Fitting an antibody to a helix and its neighboring loops on a bacterial kinase

How does an antibody grip a surface that offers little to hold? This site on a bacterial phosphatidylinositol kinase is rich in alanine and proline, compact nonpolar residues, mixed with leucines, a glutamine and flexible charged side chains. A binder has to cover the nonpolar parts while satisfying the polar groups around them.

The target sequence: MNRRGKVYYQEALAGHVGQREDGGYVFAYRPEYLAQPAARAVSLTLPLRPEAYESPVLFPFFSGLLAEGNLKELQCRLHRIDPDDDFTRLLKTTRHDVIGAVTVEEEAA

The starting antibody Fv: VH: QVQLVQSGSEVKKPGASVTVSCKASGYTGTNLVSHWVRQAPGQGLEWIGWILVYTGSTNYGQKFEDRVSMTRETSISTAYMELRSLRSDDTAVYYCLTWEVTGETYQEYWGQGTLVTVSS VL: DIQMTQSPSTLSASVGDRVTITCRASQTVKSQFAWYQQKPGKAPNILIYKADTLQNGVPARFSGGGSGTEFTLTISGLQPDDFATYYCQQYLEGPWTFGQGTKVEIK

A model of the two together, with the target as the first chain:
């Protein structure tokens, strides 16, 4: 697992999303989050469970957090991001100003 | 209607160990976690730790790390908490608790409590 | 461990009063914070979670406020059933910790 994002539900660190060396993706809830009172799933498509989720493509929920149109273009220029690199966009551009309860923040190595 | 039924009261001598069981029934959803809390007579609440039911992963309070073990037996829906090297200040009512989230509904469930008395 | 400090330790009040209990955390717990009520001989019952979200079935006279390090529980129009001990709790960082309790007594 080379790069990871911290996934927050509101103010709680819910879990981590990462890209494997083969280009696939992993999302797992943190054990401490699963133990929290009233913990909520980050998405109806990613129910609470202890096992990791794996996907060959970025999970649709996370792709749905990304900006479109003019804002996408601005963010990619500002952060020097390849507009087709959805995972880097997720890590760099979804920390703030995201509609809904979930944000993603790149984890320092 | 989830019910948590704990094992009966125990009297122990200093240096002994105790294991409290907590059997769950009545779940409509998934039982992810069991928590353990104690309350010494006339005192407040103290969190001991938790266990994730399916993985066995645990997290203990630093005060208890060297003396507590939490386990589970999923086939009988039972969680266990063992406290070793008992001292008189371990005298307390020990509670297990869990919760269930069904859609947007959150509900917390507590066991009836187990009195553990440690005396010479 | 994050320490939770309640004030007051004991509060005398009459039916109909508005009472407020304060809880301070030794470091930020954001809004990962709960209030519990406990009556003698019974297990605690959760009243409020996420600092201000009322548990289903809890009367509307209970309310929670605050965030970060300072939190309040307010009971507006105290009822006989509300004479009990109240505990705050943080669940941001494990192991989770409780305040020492506030006993609400009839005056």
């Amino acid at each position: 697992m080379n790069r990871r994002g911290k996934v927050y539900y509101q103010e709680a660190l819910a879990g981590h999303v990462g890209q494997r060396e083969d280009g696939g993706y992993v999302f797992a809830y943190r054990p401490e989050y699963l133990a929290q009172p009233a913990a909520r799933a980050v998405s109806l498509t990613l129910p609470l469970r202890p096992e990791a989720y794996e996907s060959p493509v970025l999970f649709p929920f996370f792709s749905g957090l990304l900006a479109e149109g003019n804002l996408k273009e601005l963010q990619c220029r500002l952060h020097r991001i390849d507009p087709d690199d959805d995972f880097t966009r997720l890590l760099k551009t979804t920390r703030h100003d995201v509609i809904g309860a979930v944000t993603v923040e790149e984890e320092a190595a | 209607q989830v019910q948590l039924v704990q094992s009966g009261s125990e009297v122990k001598k200093p240096g002994a160990s105790v294991t409290v069981s907590c059997k769950a029934s009545g779940y409509t959803g998934t039982n992810l976690v069991s928590h353990w809390v104690r309350q010494a007579p006339g005192q407040g609440l103290e969190w001991i730790g938790w266990i994730l039911v399916y993985t066995g992963s645990t997290n203990y309070g630093q005060k208890f790390e060297d003396r507590v073990s939490m386990t589970r037996e999923t086939s009988i829906s039972t969680a266990y908490m063992e406290l070793r090297s008992l001292r008189s200040d371990d005298t307390a009512v020990y509670y297990c608790l869990t919760w269930e989230v069904t859609g947007e509904t959150y509900q917390e469930y507590w066991g009836q409590g187990t009195l553990v008395t440690v005396s010479s | 461990d994050i320490q939770m400090t309640q004030s007051p330790s004991t509060l005398s009040a009459s039916v109909g009063d508005r009472v407020t209990i304060t809880c301070r955390a030794s470091q930020t717990v954001k809004s990962q914070f709960a209030w519990y009520q406990q009556k003698p001989g019974k297990a605690p019952n959760i009243l409020i979670y996420k600092a201000d979200t009322l548990q289903n079935g809890v009367p509307a006279r209970f309310s929670g406020g605050g965030s970060g390090t300072e939190f309040t529980l307010t009971i507006s129009g105290l009822q006989p059933d509300d004479f009990a001990t109240y505990y705050c709790q943080q669940y941001l960082e494990g192991p989770w910790t409780f305040g020492q309790g506030t006993k609400v007594e009839i005056k």

All structures and binding changes here are computed by a model, not measured. Binder residues carry HC for the heavy chain or LC for the light chain, and unprefixed residues belong to the target. Numbering is sequential along each chain. Each design is built on, and compared with, the best so far, the incumbent.

What is your verdict on HC V101T with LC K30G: a help, a hindrance, or neither for binding?

Result: A predicted help, and this design becomes the incumbent. The new threonine brushes R40 as well as A39, while the glycine gives up the lysine's packing and backbone hydrogen bond with E11. Elsewhere, HC N31 settles against L34 and bonds to its backbone, and HC L32 leaves L48. The interface may be seating itself better, but neither swap can claim the credit alone.

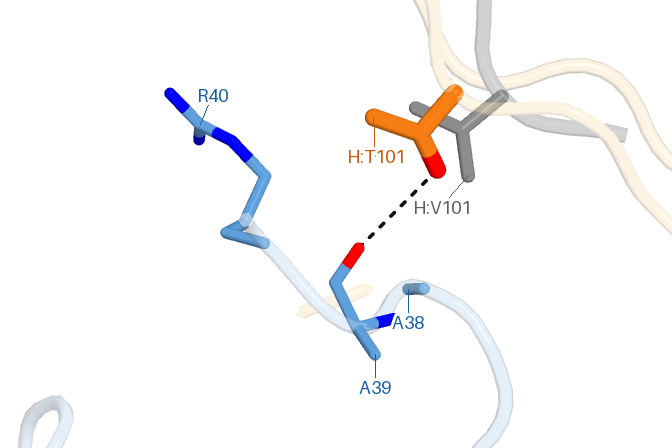
HC V101T beside A38, A39 and R40, with the old side chain gray, the new one orange and target residues blue. In every panel, a dashed line is a polar contact in that particular model; the discussion ignores those that don't recur across predictions.

Does HC E104G with LC S31G represent an improvement in binding?

Result: No; predicted binding is neither better nor worse, so the incumbent stays. HC E104 loses its salt bridge with R40, and LC position 31 keeps only a glancing contact with E11. The bridge may be worth little, as is common for charge pairs exposed to water.

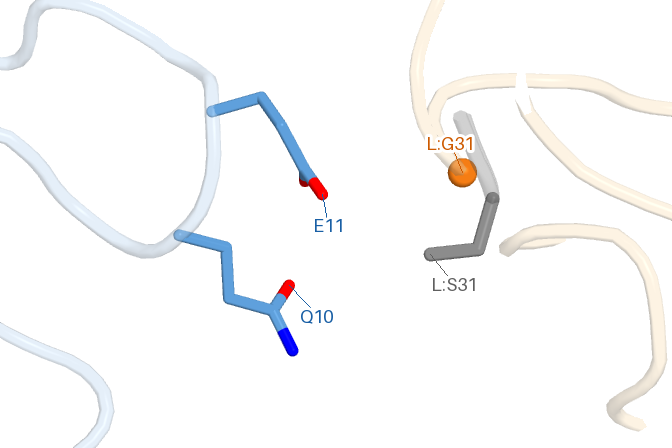
LC S31G with target residues Q10 and E11.

Would a design carrying HC W99T and HC G103D outcompete the incumbent?

Result: No, it is expected to lose. HC W99 lies across A35, Q36 and P37, whereas threonine makes no lasting contact. The hydrogen bond from HC H35 to the A35 backbone also goes. The aspartate gains a backbone hydrogen bond with R40, apparently too little to replace a broad aromatic surface.

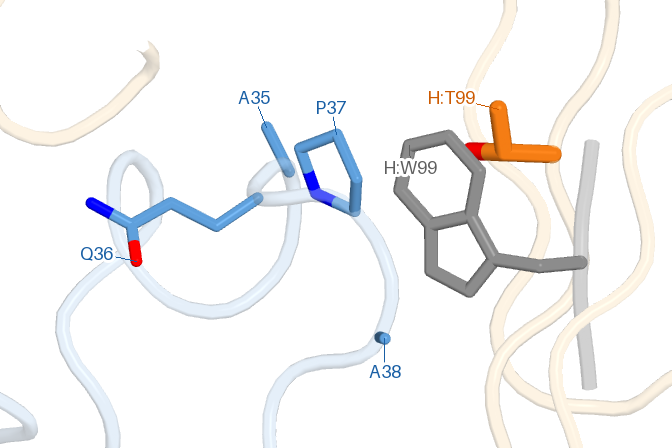
HC W99T with target residues A35, Q36, P37 and A38.

Is HC L52F with LC Y91T a help, a hindrance, or neither?

Result: Neither, really, in the model. Phenylalanine keeps the leucine's contacts with L34 and A35 but misses P31. Threonine stops packing against Q36, yet still meets P37 and retains the backbone hydrogen bond to Q36, which needs no ring. New contacts elsewhere, including LC K50 against A38, may offset the losses. Neither swap is kept.

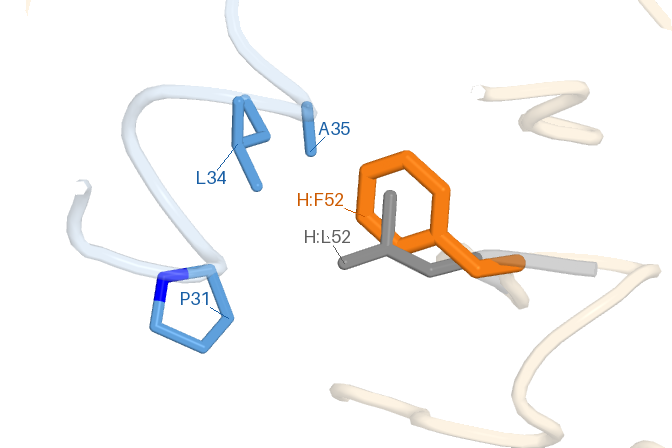
HC L52F with target residues P31, L34 and A35.

Does pairing HC L52G with LC G30L improve binding?

Result: No, the prediction is a large regression. Glycine has no side chain to cover P31, L34 and A35, and HC N31 loses its hold on L34. The new light-chain leucine does rest against E11, but that is probably poor compensation for uncovering the nonpolar face of the helix.

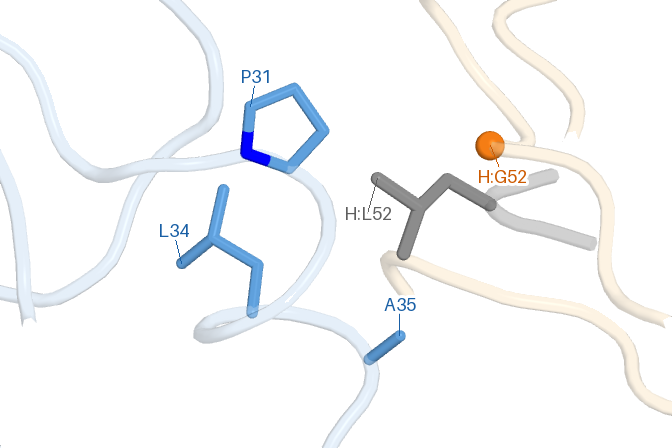
HC L52G with target residues P31, L34 and A35.

Would HC L52W with HC E104Y outcompete the incumbent for the target?

Result: No, it is predicted to lose badly. Tryptophan meets L34 and A35 but not P31, HC V33 comes off A35, and the tyrosine cannot replace the salt bridge with R40. Earlier designs shed either that bridge or the P31 contact without net harm, so the bulk of tryptophan is a reasonable suspect, though the tyrosine is not cleared.

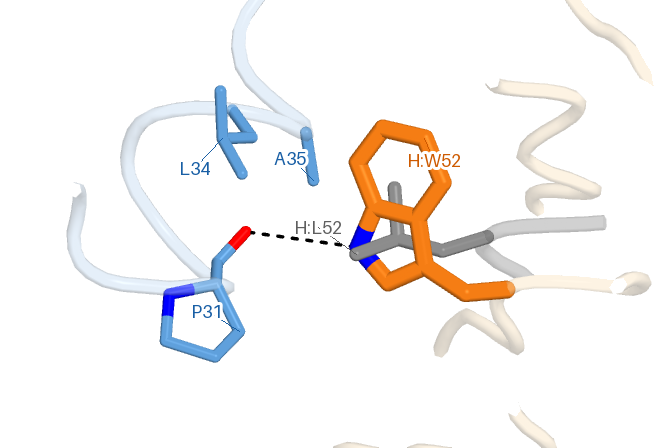
HC L52W with target residues P31, L34 and A35.

How would you call HC L52V with HC G103R: help, hindrance, or neither?

Result: A major hindrance, by prediction. The model cannot place this antibody reliably, so there are no new contacts to read. Valine may be too short to cover P31, L34 and A35 as leucine does. Arginine, meanwhile, puts bulk and positive charge where a glycine grazes R40. Either or both could be responsible.

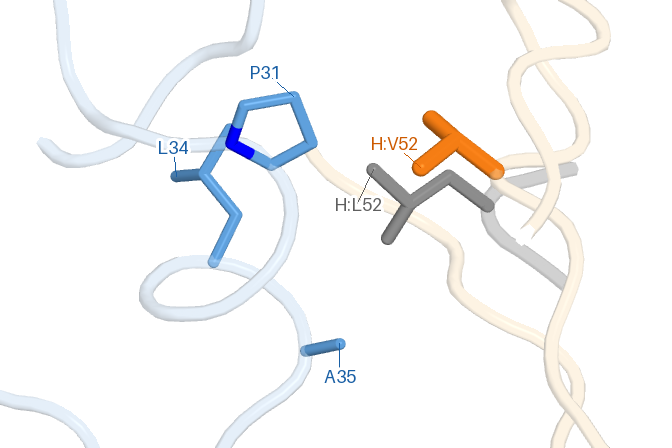
HC L52V with target residues P31, L34 and A35.

Is HC Y54G with HC T101V an improvement?

Result: No; computed binding is about the same. HC Y54 has no stable contact to lose. Restoring valine drops a faint touch on R40, and HC N31 again parts from L34, suggesting that neither contact is essential. The threonine may therefore matter little to the earlier gain, although it stays in the incumbent.

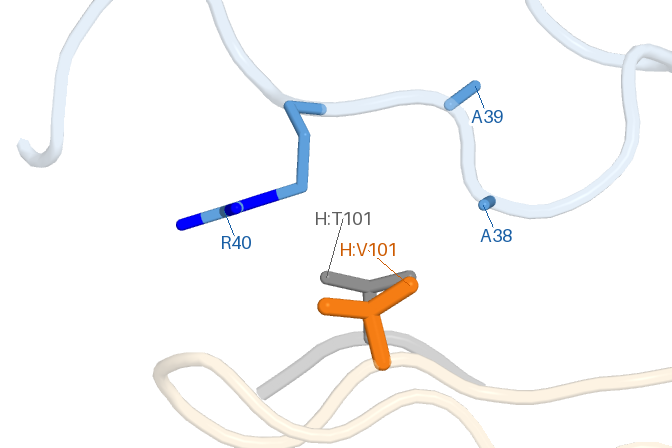
HC T101V with target residues A38, A39 and R40.

Would LC G30R with LC L92W beat the incumbent?

Result: Plausibly not; the model has them evenly matched, and the incumbent stays. Arginine forms a salt bridge with E11, while tryptophan trades the leucine's packing against E11 for light contacts with E11, A12 and Q36. A gain and a loss may cancel, or this part of the site may simply contribute little.

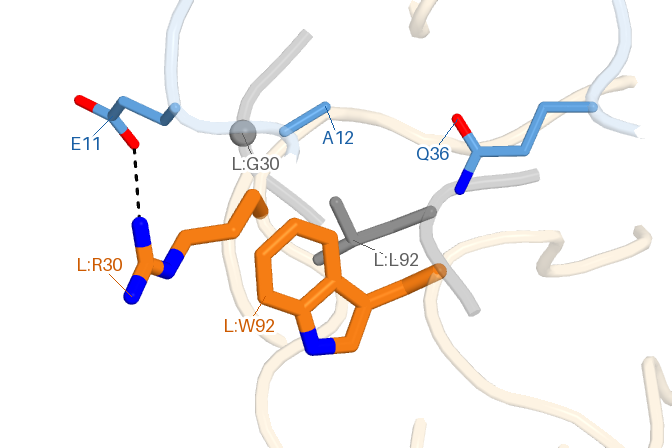
LC L92W and LC G30R with target residues E11, A12 and Q36.

What is your verdict on HC E104S with HC Y106I: help, hindrance, or neither?

Result: A large predicted hindrance. Serine gives up the R40 salt bridge, and although isoleucine still sits against A38, HC W99 loses its packing with A35 and Q36. Since the design with glycine at HC position 104 holds level, one reading is that the tyrosine ring helps brace the third heavy-chain loop. The paired swaps leave that unproven.

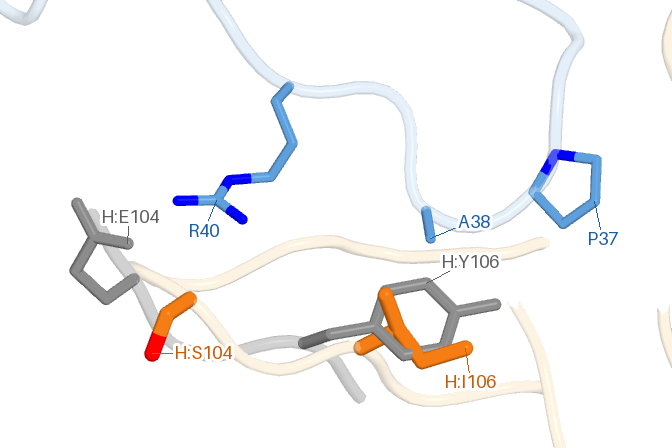
HC Y106I and HC E104S with target residues P37, A38 and R40.

Does HC W50G with LC Y49G represent an improvement in binding?

Result: No, a steep regression in the model, which finds no dependable arrangement for the complex. In the incumbent, HC W50 covers P31, E32 and A35, and the framework residue LC Y49 lies against A38. Removing both rings probably strips away packing and may loosen the antibody's own structure, but their shares cannot be separated.

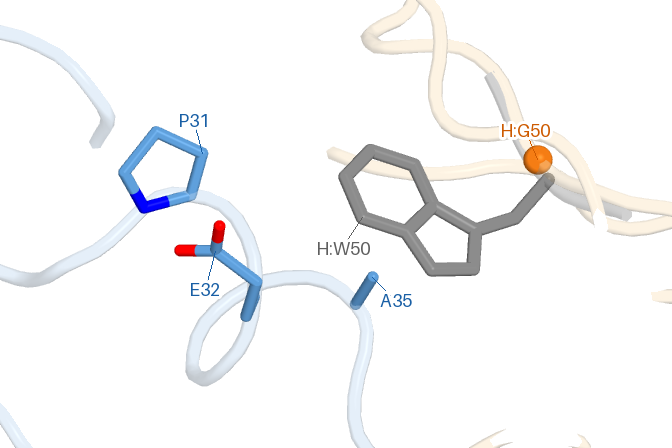
HC W50G laid onto the incumbent's pose, with target residues P31, E32 and A35.

Would LC E93D with LC P95K outcompete the incumbent?

Result: Yes, it is predicted to, and both swaps carry forward. Where the glutamate has no persistent contact, aspartate makes a salt bridge with R30 and a backbone hydrogen bond to Q36, while LC Y91 loses its own bond to Q36. Neither proline nor lysine at LC position 95 engages the target, but removing a rigid proline could let the loop shift toward R30.

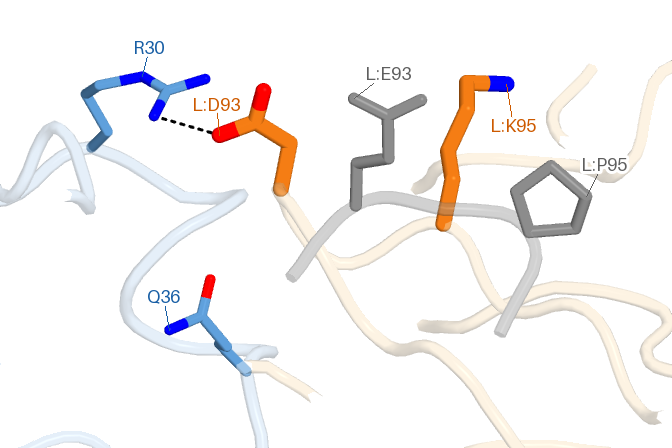
LC E93D and LC P95K with target residues R30 and Q36.

Do LC Q32Y and LC D93E together help, hinder, or do neither?

Result: Neither, according to the prediction, so they are set aside. Tyrosine packs against Q36, which the glutamine only skims. The restored glutamate now keeps both the R30 salt bridge and the Q36 hydrogen bond. Either acid can evidently reach in this setting, which hints that LC P95K has a part in the preceding gain.

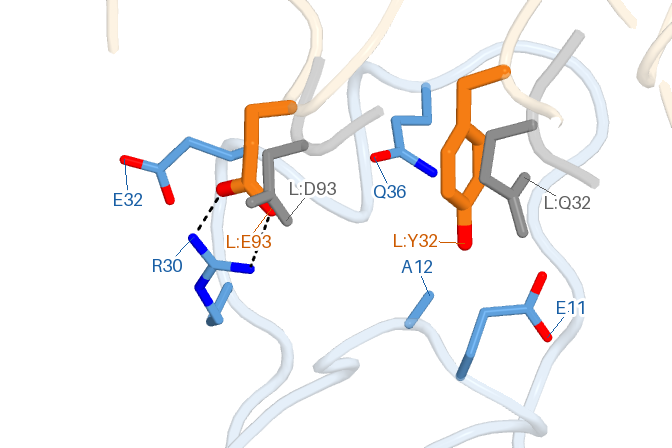
LC D93E and LC Q32Y with target residues E11, A12, R30, E32 and Q36.

Does HC T30N with HC V53L improve on the incumbent?

Result: No; modelled binding holds level, and neither swap is adopted. Asparagine exchanges the threonine's hydrogen bond to the L48 backbone for faint contacts with L48, R49 and P50. HC position 53 has no regular partner before or after. That hydrogen bond appears dispensable.

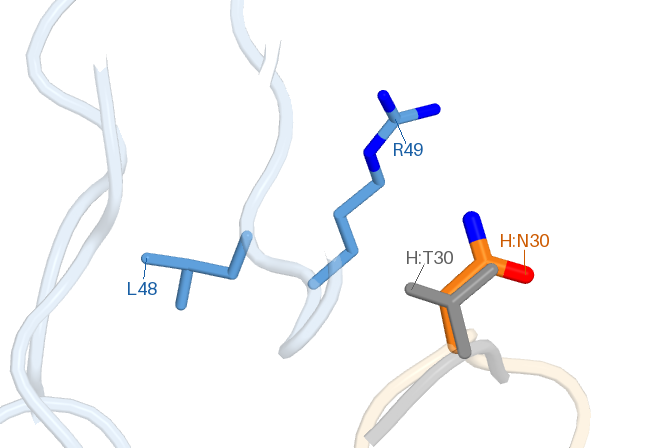
HC T30N with target residues L48 and R49.

Would HC E104R with LC W96L outcompete the incumbent for the target?

Result: Yes, the model expects it would, and it becomes the incumbent. HC E104 has by now lost its salt bridge, and the arginine replacing it only grazes R40. Leucine packs against P37 as the tryptophan does, so a smaller nonpolar side chain seems sufficient there, while HC Y106 slips off P37. These contacts do not explain the gain.

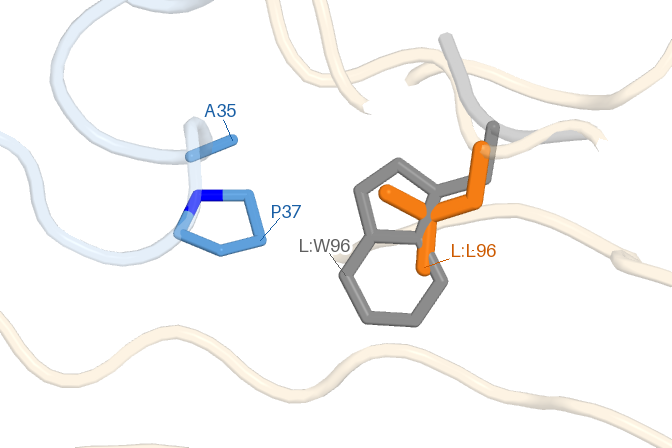
LC W96L with target residues A35 and P37.

Is HC G103R with LC D93V a help, a hindrance, or neither?

Result: A severe hindrance to predicted binding, with no trustworthy structure to inspect. In the incumbent, HC G103 makes a backbone hydrogen bond to R40, and LC D93 pairs with R30, which valine cannot do. Both designs containing HC G103R fare very poorly, consistent with crowding or repulsion near R40, but each has another plausible culprit.

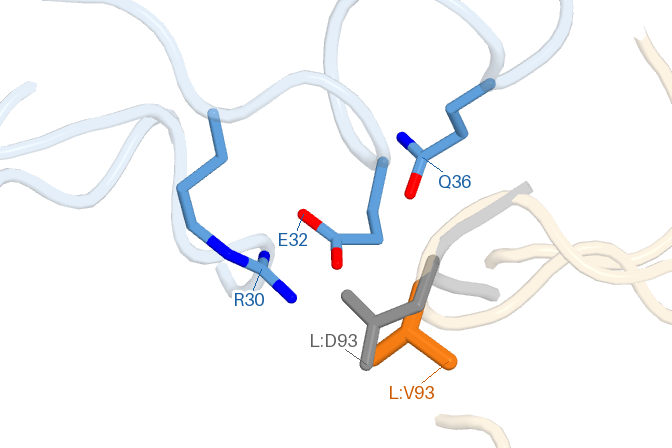
LC D93V laid onto the incumbent's pose, with target residues R30, E32 and Q36.

Does HC T105Y with LC D52S represent an improvement?

Result: No; expected binding is essentially unchanged, and the incumbent stands. Neither original residue is in steady contact with the target. The tyrosine just reaches R40 and the serine finds no partner, so the swaps probably lie too far out to matter.

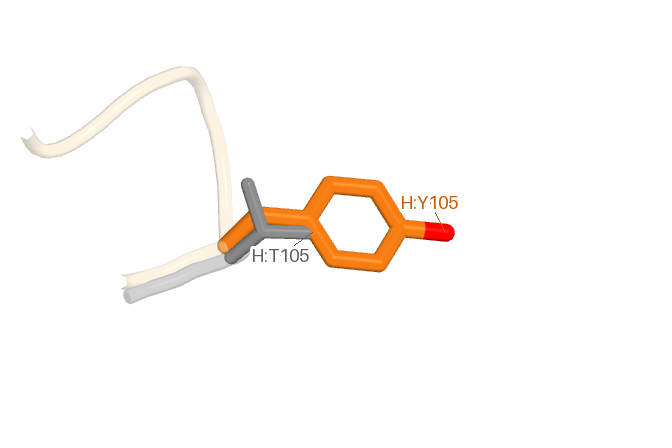
HC T105Y, with no target residue close enough to be drawn.

The best design overall carries HC V101T, HC E104R, LC K30G, LC E93D, LC P95K and LC W96L. It is predicted to bind far better than the starting antibody, with moderate confidence in the modelled interface.

Its sequence: VH: QVQLVQSGSEVKKPGASVTVSCKASGYTGTNLVSHWVRQAPGQGLEWIGWILVYTGSTNYGQKFEDRVSMTRETSISTAYMELRSLRSDDTAVYYCLTWETTGRTYQEYWGQGTLVTVSS VL: DIQMTQSPSTLSASVGDRVTITCRASQTVGSQFAWYQQKPGKAPNILIYKADTLQNGVPARFSGGGSGTEFTLTISGLQPDDFATYYCQQYLDGKLTFGQGTKVEIK

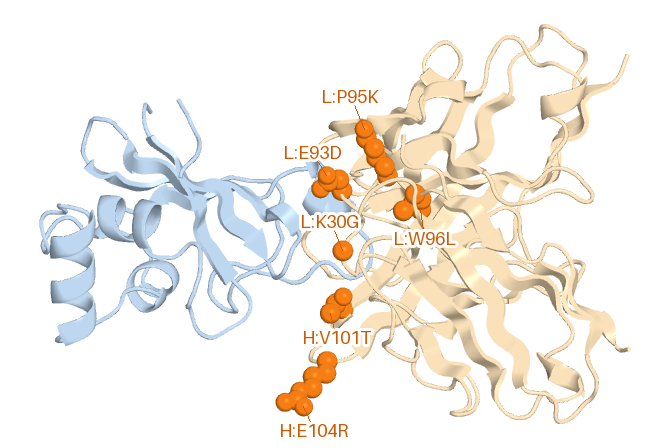
The whole final complex, with the target pale blue, the binder pale orange and side chains that differ from the start as orange spheres.

What does this target want from a binder? The predictions favor broad nonpolar cover over the stretch from P31 to A38: tryptophan at HC 50 against the helix, tryptophan at HC 99 across A35, Q36 and P37, and tyrosines at HC 106 and LC 49 beside A38. HC 52 seems sensitive to size, with leucine favored and phenylalanine tolerated. At LC 96, leucine is enough to meet P37.

Around that core, the favored designs hydrogen-bond to the target's backbone, as HC H35 does at A35, and offer R30 an acid at LC 93, either aspartate or glutamate, alongside lysine in place of proline at LC 95. They also keep glycine at HC 103, next to R40. Salt bridges to E11 or R40 show no clear predicted benefit.

The predictions argue against trimming the core aromatics at HC 50, HC 99, HC 106 and LC 49, putting glycine, valine or tryptophan at HC 52, placing arginine at HC 103, or removing the acid at LC 93. Because every swap comes paired with another, each of these preferences remains an inference.